# Fitting a nanobody to a minor capsid protein

The starting design is a nanobody that lies against a minor capsid protein from Lactobacillales, using all three binding loops (CDRs) and part of its framework.

Target: MLKVDPKMLVDTIKYSEYQGTDDVYQEAKYAEPIIIDYVRIDRNQVFSRDATQTKVIAEAVIFCFASATDPLPEFKEQSLIIFDGKEYILQRVITNKEPFQNVIFNYELEVL

Starting nanobody: EVQLVESGGGLVQAGGSLRLSCVASGITISRHFMAWYRQPPGNERDWVATIPYRFTMYADSVKGRFTVSRDNAKNTLYLQMNSLEPEDTATYYCWDMRTGIWGQGTLVTVSS

A model of the two together, with the target as the first chain:
């Protein structure tokens, strides 16, 4: 199993899972926020790799590790991620797995 | 075709240094979690270091002696190994966590 230094996982976020759109008002619905501890927030923007047009595809990346992050839900795109007093929309969930076992090592959460 | 190719291994005396390279082709690794593993003779592959595109994690046995870096222009991952010890003798592999692909390995032998 890959090791993660717990000293790198000092951040906390709130997560409100997207539950679809209200048929009447066409507004997104979210579950009650849960607190997720032992994550790492990288606040550097992520840009597209298209050399002809640069565009921000994430304001931050949240790293969640199966060995430490608590709780570790199945993250759903379009959900809310809350940190630094601001709500972000979860754009993309990247899943990385352990090399010798079919188990999750971490998630990378790209947020805008 | 996706490939990872390690180079830079060889014979070195204890206290010496080597720099390993891992060149990727067929994929862009600039934002991948990449790792170095090593396999001592007659043993299983052991984790050495992991480099997300923005921070680095090391096994305790190599911390302070080994440094992982990445050159995005060359699509190459490096492992700088300083203060080498005989117990560092192993075949060193790079591994791409996103695709699960291993390199072929490069042998490092550290003599007394």
């Amino acid at each position: 199993m890959l090791k993660v230094d717990p000293k790198m996982l000092v951040d906390t976020i709130k997560y409100s899972e997207y539950q679809g759109t209200d048929d009447v008002y066409q507004e997104a619905k979210y579950a009650e926020p849960i607190i997720i501890d032992y994550v790492r927030i990288d606040r550097n923007q992520v840009f597209s790799r298209d050399a002809t047009q640069t565009k921000v595809i994430a304001e931050a990346v949240i790293f969640c590790f199966a060995s430490a992050t608590d709780p570790l839900p199945e993250f759903k795109e379009q959900s809310l991620i809350i940190f630094d007093g601001k709500e972000y929309i979860l754009q993309r969930v990247i899943t990385n797995k352990e090399p010798f076992q079919n188990v999750i090592f971490n998630y990378e959460l790209e947020v805008l | 075709e996706v490939q990872l190719v390690e180079s830079g291994g060889g014979l070195v005396q204890a206290g010496g240094s080597l720099r390993l390279s891992c060149v990727a082709s067929g994929i862009t690794i600039s934002r991948h979690f990449m790792a170095w593993y090593r396999q001592p003779p007659g043993n299983e592959r052991d984790w050495v270091a992991t480099i997300p595109y923005r921070f680095t994690m090391y096994a305790d046995s190599v911390k302070g002696r080994f440094t992982v870096s990445r050159d995005n222009a060359k699509n190459t991952l490096y492992l700088q190994m300083n203060s080498l010890e005989p117990e560092d003798t192993a075949t060193y592999y790079c591994w791409d966590m996103r695709t699960g692909i291993w390199g072929q390995g490069t042998l490092v032998t550290v003599s007394s």

The nanobody's Phe33, Tyr53 and Phe55 gather around target Phe63. CDR3 reaches target Ile94, Asn96, Pro99 and Phe105, while the framework covers target Leu2, Lys3, Pro99 and Phe100. Numbering runs sequentially along each chain and follows no antibody scheme.

However plausible, the structures and binding effects described here are computed predictions, not measurements. Each variant makes substitutions in the parent sequence, meaning the best nanobody so far.

## CDR2 and its neighbours

Problem: Binder Met57 rests against target Val4 and Met8. What does Met57Phe do?

Solution: It is expected to reduce affinity, so Met57 stays. No reliable binding pose emerges, which leaves the cause unclear.

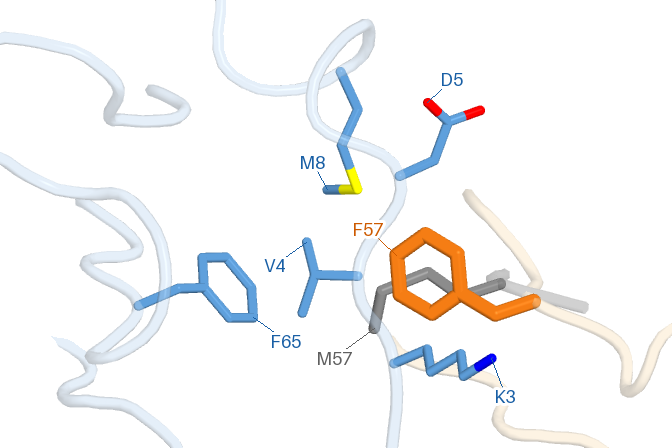
Met57Phe near target Val4 and Met8, with the old side chain gray, the new one orange and target residues blue. In every panel, a dashed line is a polar contact in that particular model; the description keeps to bonds found in a majority of the models.

Problem: Binder Phe55 touches target Met8, Arg40 and Phe63. How does adding a hydroxyl through Phe55Tyr fare?

Solution: Affinity is expected to fall, and the variant cannot be placed with confidence. The hydroxyl may be costly to bury in this largely nonpolar spot.

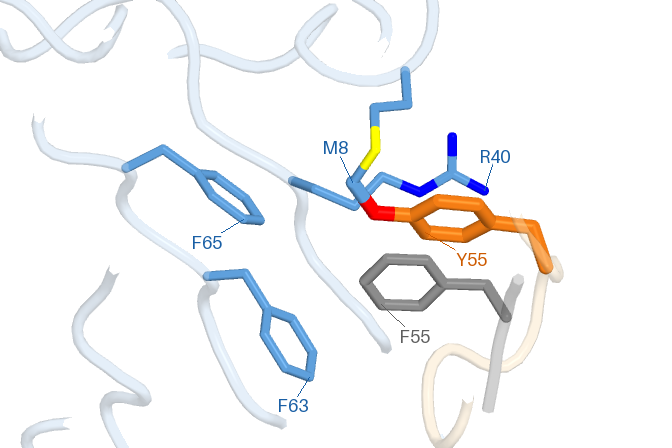
Phe55Tyr among target Met8, Arg40, Phe63 and Phe65.

Problem: Binder Thr28 grazes target Arg49, and binder Arg54 forms a salt bridge with target Asp42. What follows from Thr28Asn with Arg54Thr?

Solution: The pair is expected to enhance affinity and joins the parent sequence. Asn28 settles against target Arg49, while Thr54 only brushes target Arg40, Asp42 and Phe63. Removing a positive charge near target Arg40 may offset the lost salt bridge, though neither substitution can be credited alone.

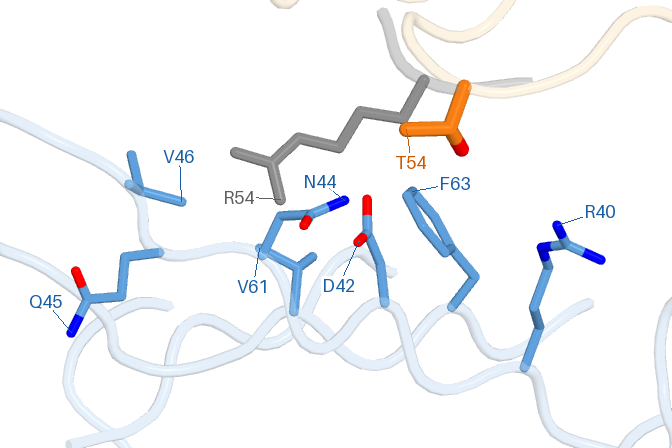
Arg54Thr beside target Arg40, Asp42 and Phe63.

Problem: Binder Arg31 leans on target Val46, and binder Phe55 meets target Met8, Arg40, Phe63 and Phe65. What about Arg31Tyr with Phe55Val?

Solution: This variant is expected to reduce affinity sharply and has no dependable pose. Valine may be too short to replace the ring, but Tyr31 could also contribute.

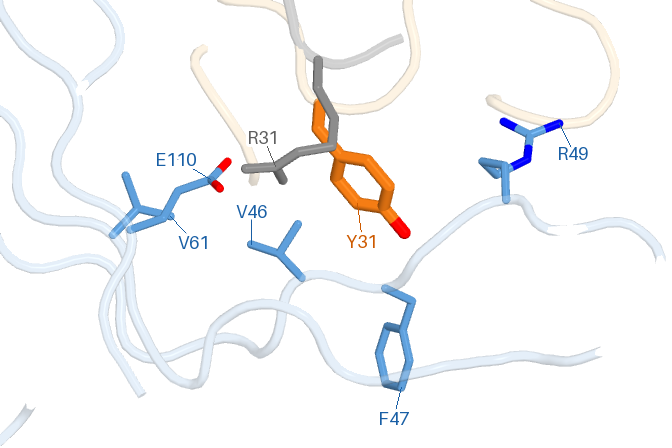
Arg31Tyr near target Val46, Phe47 and Arg49.

Problem: Binder Tyr53 lies against target Phe63. Does the larger ring of Tyr53Trp matter?

Solution: Expected affinity hardly moves, so Tyr53 remains. Tryptophan hydrogen-bonds to target Asp42 and touches target Val61 and Phe63. Meanwhile, binder Phe33 loses contact with target Asn106, perhaps cancelling the gain.

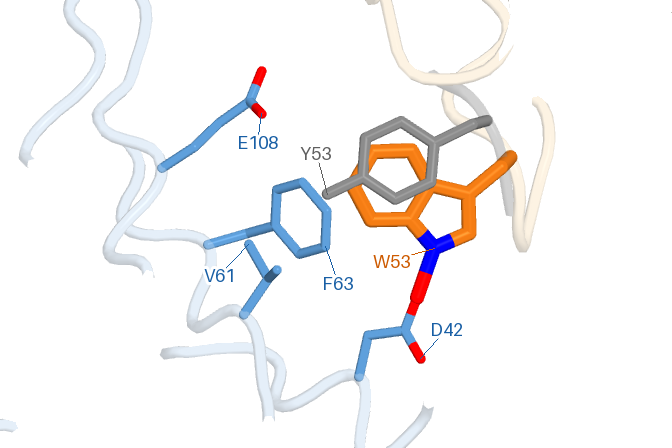
Tyr53Trp with target Asp42, Val61 and Phe63.

## CDR3 and the central patch

Problem: Binder Phe55 spans target Met8, Arg40, Phe63 and Phe65, while binder Trp95 covers target Pro99. What comes of Phe55Leu with Trp95Val?

Solution: Affinity is expected to stay about level, and neither is kept. Leu55 retains target Met8 and Arg40, and Val95 still reaches target Pro99, with contacts both gained and lost elsewhere. These smaller hydrophobic side chains apparently preserve enough packing.

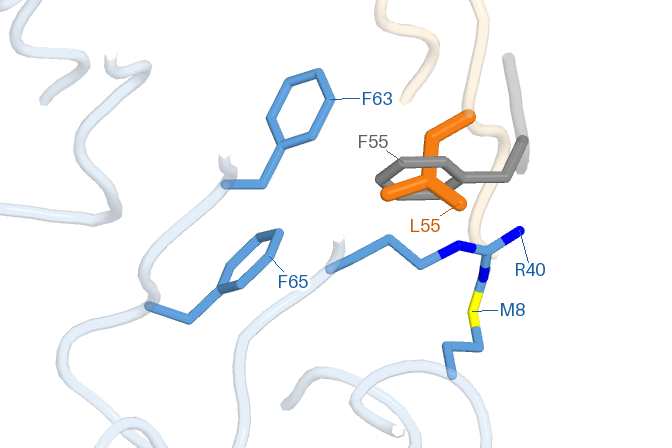
Phe55Leu amid target Met8, Arg40, Phe63 and Phe65.

Problem: Binder Met97 sits against target Asn96 and Phe105. What is the effect of Met97Arg?

Solution: A large reduction in affinity is expected, with no trustworthy pose. A charged tip probably suits the face of target Phe105 less well than nonpolar methionine does.

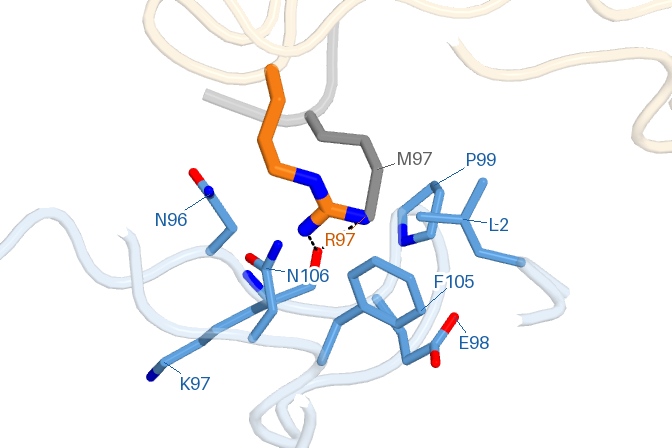
Met97Arg near target Asn96, Lys97 and Phe105.

Problem: Binder Phe33 contacts target Phe63, Phe65, Asn96, Phe105, Asn106 and Glu108. Binder Arg98 touches target Ile94 and forms a salt bridge with target Glu108, close to the like-charged target Arg92. How does Phe33Leu with Arg98Tyr fare?

Solution: Together they are expected to reduce affinity greatly, and the pose is uncertain. Tyrosine cannot keep the salt bridge, which may matter, but the two effects cannot be separated.

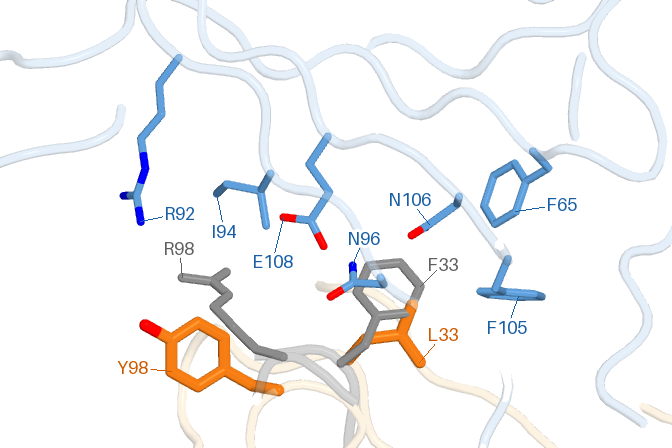
Phe33Leu and Arg98Tyr with target Phe65, Arg92, Ile94, Phe105 and Glu108.

Problem: Binder Met57 now touches target Val4, Met8 and Phe105. What does Met57Trp bring?

Solution: It is expected to leave affinity much the same and is not adopted. Tryptophan lies along target Val4, Asp5, Met8 and Phe65. Since this larger ring fits, bulk alone cannot explain the result for Met57Phe.

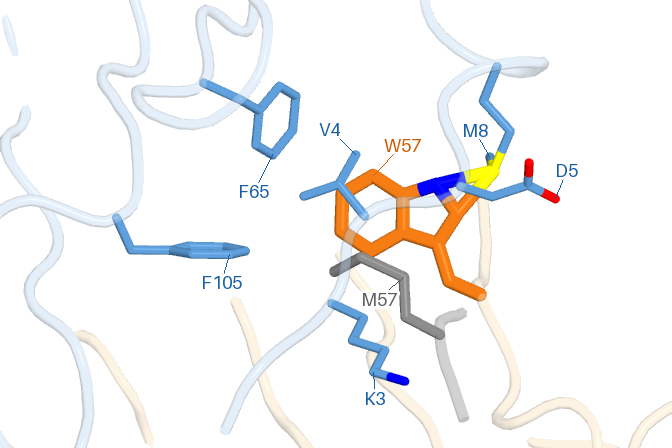
Met57Trp alongside target Val4, Asp5, Met8 and Phe65.

Problem: Lysine is unbranched, like the binder methionine that meets target Asn96 and Phe105. What happens with Met97Lys?

Solution: Expected affinity drops steeply, and no convincing pose appears. The agreement between lysine and arginine suggests that positive charge is unwelcome here.

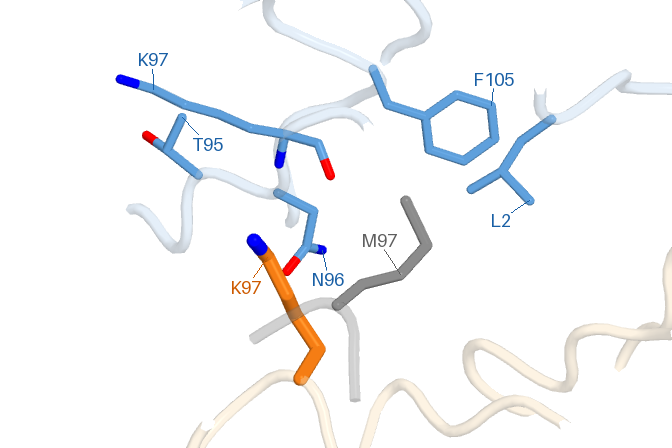
Met97Lys beside target Leu2, Asn96 and Phe105.

Problem: Binder Tyr53 offers its ring to target Phe63. How does Tyr53Lys compare?

Solution: The substitution is expected to reduce affinity, leaving the pose unresolved. Tyrosine and tryptophan perform alike, so an aromatic surface seems useful at this position.

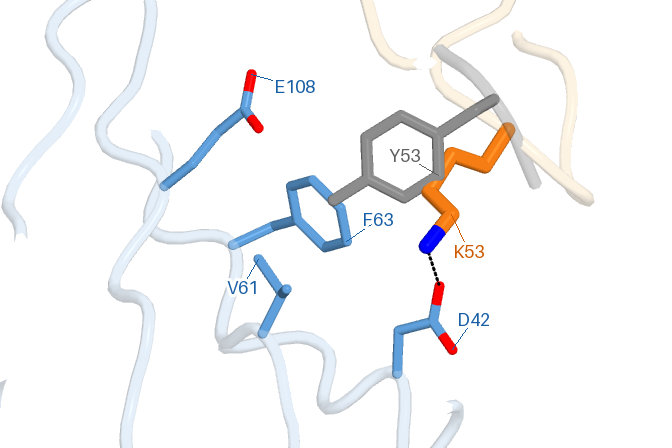
Tyr53Lys near target Asp42, Val61 and Phe63.

Problem: Binder Phe33 touches both the target's cluster of phenylalanines and its acidic Glu108. What does Phe33Lys do?

Solution: Affinity is expected to fall substantially, and the binder finds no reliable placement. Burying a charge among those rings may cost more than pairing with the glutamate could repay.

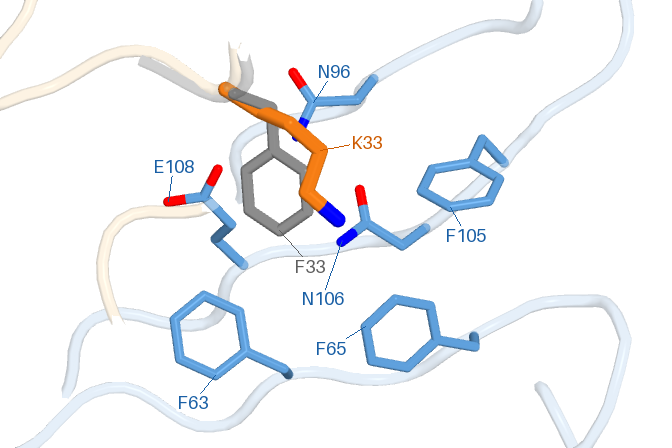
Phe33Lys overlaid on the parent's pose, with target Phe63, Phe65, Phe105 and Glu108.

## The polar rim beside CDR1 and CDR2

Problem: Binder Ser30 skims target Arg49, and binder Arg31 rests on target Val46. What results from Ser30Gly with Arg31Thr?

Solution: Little change in affinity is expected, and the parent sequence stands. Gly30 makes no lasting contact and Thr31 only grazes target Val46. New contacts elsewhere, including binder Pro52 against target Phe63, may compensate.

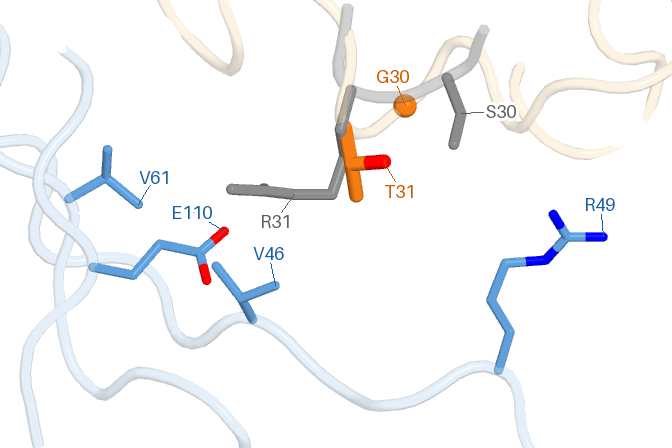
Ser30Gly and Arg31Thr near target Val46 and Arg49.

Problem: Binder Thr54 lightly touches target Arg40, Asp42 and Phe63, while binder Phe55 fills the site between target Met8, Arg40, Phe63 and Phe65. What about Thr54Lys with Phe55Asp?

Solution: The pair is expected to reduce affinity severely, with no credible pose. Although opposite charges lie nearby on the target, aspartate probably sacrifices important hydrophobic packing. Lysine's share is unknown.

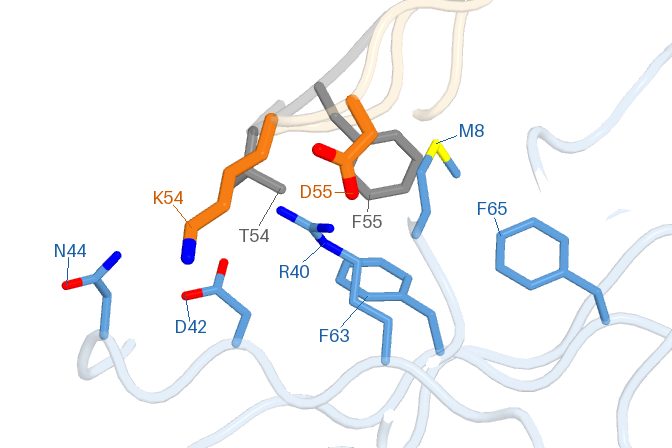
Thr54Lys and Phe55Asp overlaid on the parent's pose, with target Met8, Arg40, Asp42 and Phe63.

Problem: Binder Asn28 lies against target Arg49. What does Asn28Asp change?

Solution: Expected affinity is essentially unchanged, so Asn28 stays. Aspartate keeps the contact and adds a salt bridge to target Arg49. Competition from water may leave such a bridge worth little at the rim.

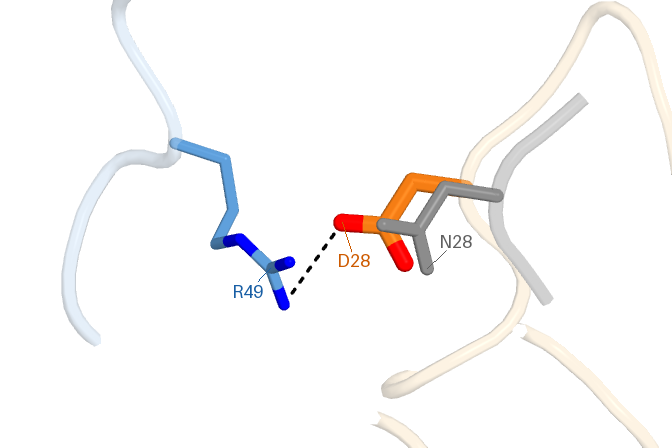
Asn28Asp beside target Arg49.

Problem: Binder Asn28 and Arg31 touch target Arg49 and Val46, respectively. How does Asn28Ser with Arg31Pro turn out?

Solution: This combination is expected to reduce affinity. Ser28 has no stable partner, and Pro31 merely brushes target Glu108. Losing both rim contacts could be responsible, as could proline's constraint on the loop.

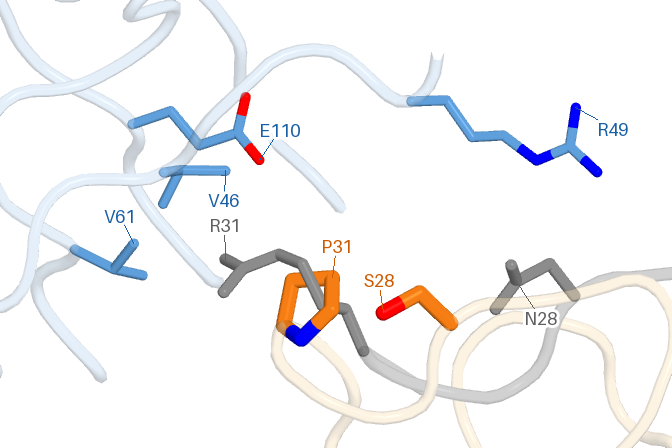
Asn28Ser and Arg31Pro with target Val46 and Arg49.

## Around target Phe63 and Phe65

Problem: Binder Pro52 has no consistent contact with the target. What does Pro52Phe do?

Solution: It is expected to enhance affinity and enters the parent sequence. The new ring meets target Met8, Phe63 and Phe65, probably burying more hydrophobic surface. The pose also shifts: binder Phe33 leaves target Phe63 and Asn106, while binder Arg31 trades target Val46 for a salt bridge to target Asp42 and a hydrogen bond to the backbone of target Asn44.

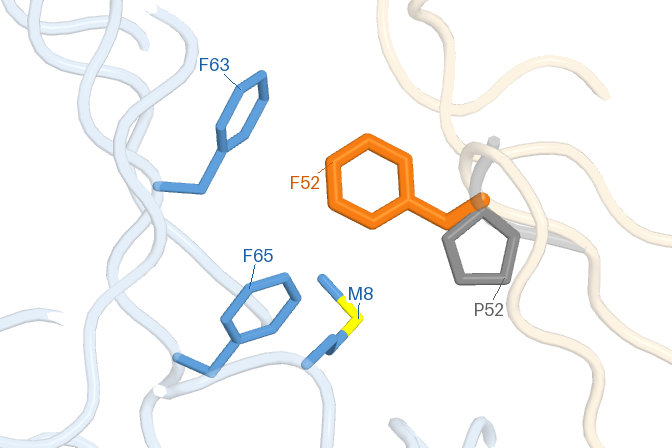
Pro52Phe with target Met8, Phe63 and Phe65, the earlier binder overlaid on the new pose.

Problem: In this parent sequence, binder Phe33 touches target Leu2, Phe65 and Phe105. What is the effect of Phe33Ser?

Solution: The substitution is expected to enhance affinity greatly and is carried forward. Serine hydrogen-bonds to target Glu108, and the pose shifts again. Binder Arg31 gives up its new partners, returns to target Val46 and hydrogen-bonds to the backbone of target Phe47, despite approaching target Arg49. With binder Phe52 covering the aromatic patch, a small, uncharged residue at 33 may let the loops seat better.

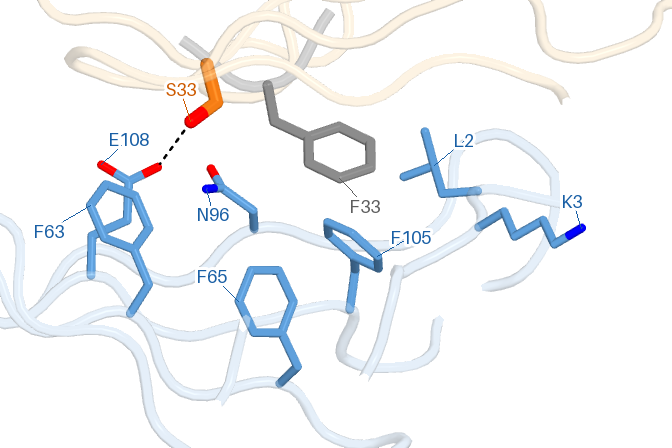
Phe33Ser among target Leu2, Phe65, Phe105 and Glu108.

Problem: Binder Phe55 still rests against target Met8, Arg40 and Phe63. What does Phe55Val do on its own?

Solution: A large loss of affinity is expected, so Phe55 stays. Valine reaches only target Met8. Hydrogen bonds also disappear between binder Tyr53 and the backbone of target Gln45, and between binder Thr54 and target Asp42. A sufficiently long side chain at 55 thus seems to steady its neighbours.

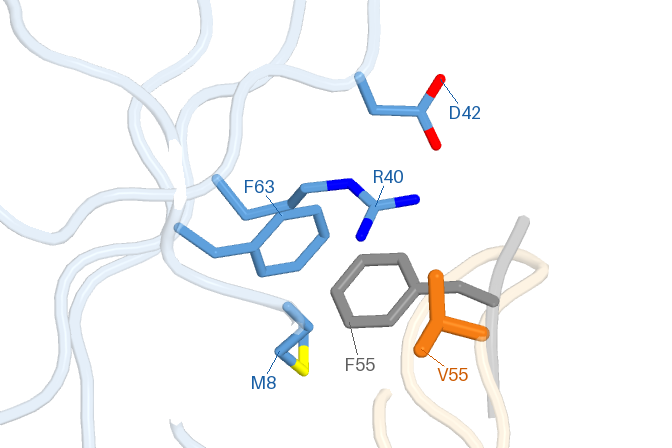
Phe55Val near target Met8, Arg40, Asp42 and Phe63.

## What this target wants

The best design carries Thr28Asn, Phe33Ser, Pro52Phe and Arg54Thr. Its interface is modelled with confidence, and its predicted affinity is far better than that of the starting nanobody.

Final nanobody: EVQLVESGGGLVQAGGSLRLSCVASGINISRHSMAWYRQPPGNERDWVATIFYTFTMYADSVKGRFTVSRDNAKNTLYLQMNSLEPEDTATYYCWDMRTGIWGQGTLVTVSS

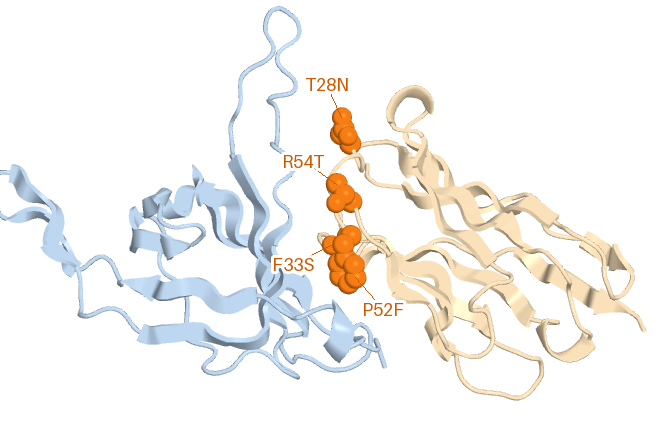
The whole final complex, with the target pale blue, the binder pale orange and side chains that differ from the start as orange spheres.

The predictions favor hydrophobic CDR2 side chains over the target's Met8, Phe63, Phe65 and Phe105. That means phenylalanine at binder positions 52 and 55 and an aromatic ring at 53. Leucine at 55 is tolerated in one paired variant, and position 57 accepts methionine or tryptophan.

Beside that patch, they favor small, neutral hydrogen-bonding residues: binder Thr54 facing target Asp42 and Asn44, and binder Ser33 facing target Glu108, at least once Phe52 is present. In CDR3, nonpolar Met97 suits target Phe105, and Arg98 pairs with target Glu108. Binder Tyr37, Arg45, Trp47 and Trp102 continue to cover the target's N-terminus and its Pro99 and Phe100, although no variant tests them.

The predictions argue against positive charge at binder position 97, lysine at 33 or 53, phenylalanine at 57, and short or polar replacements at 55. An extra salt bridge at the rim brings little expected benefit, so the favored approach is to cover the aromatic patch and fit compact polar side chains around it.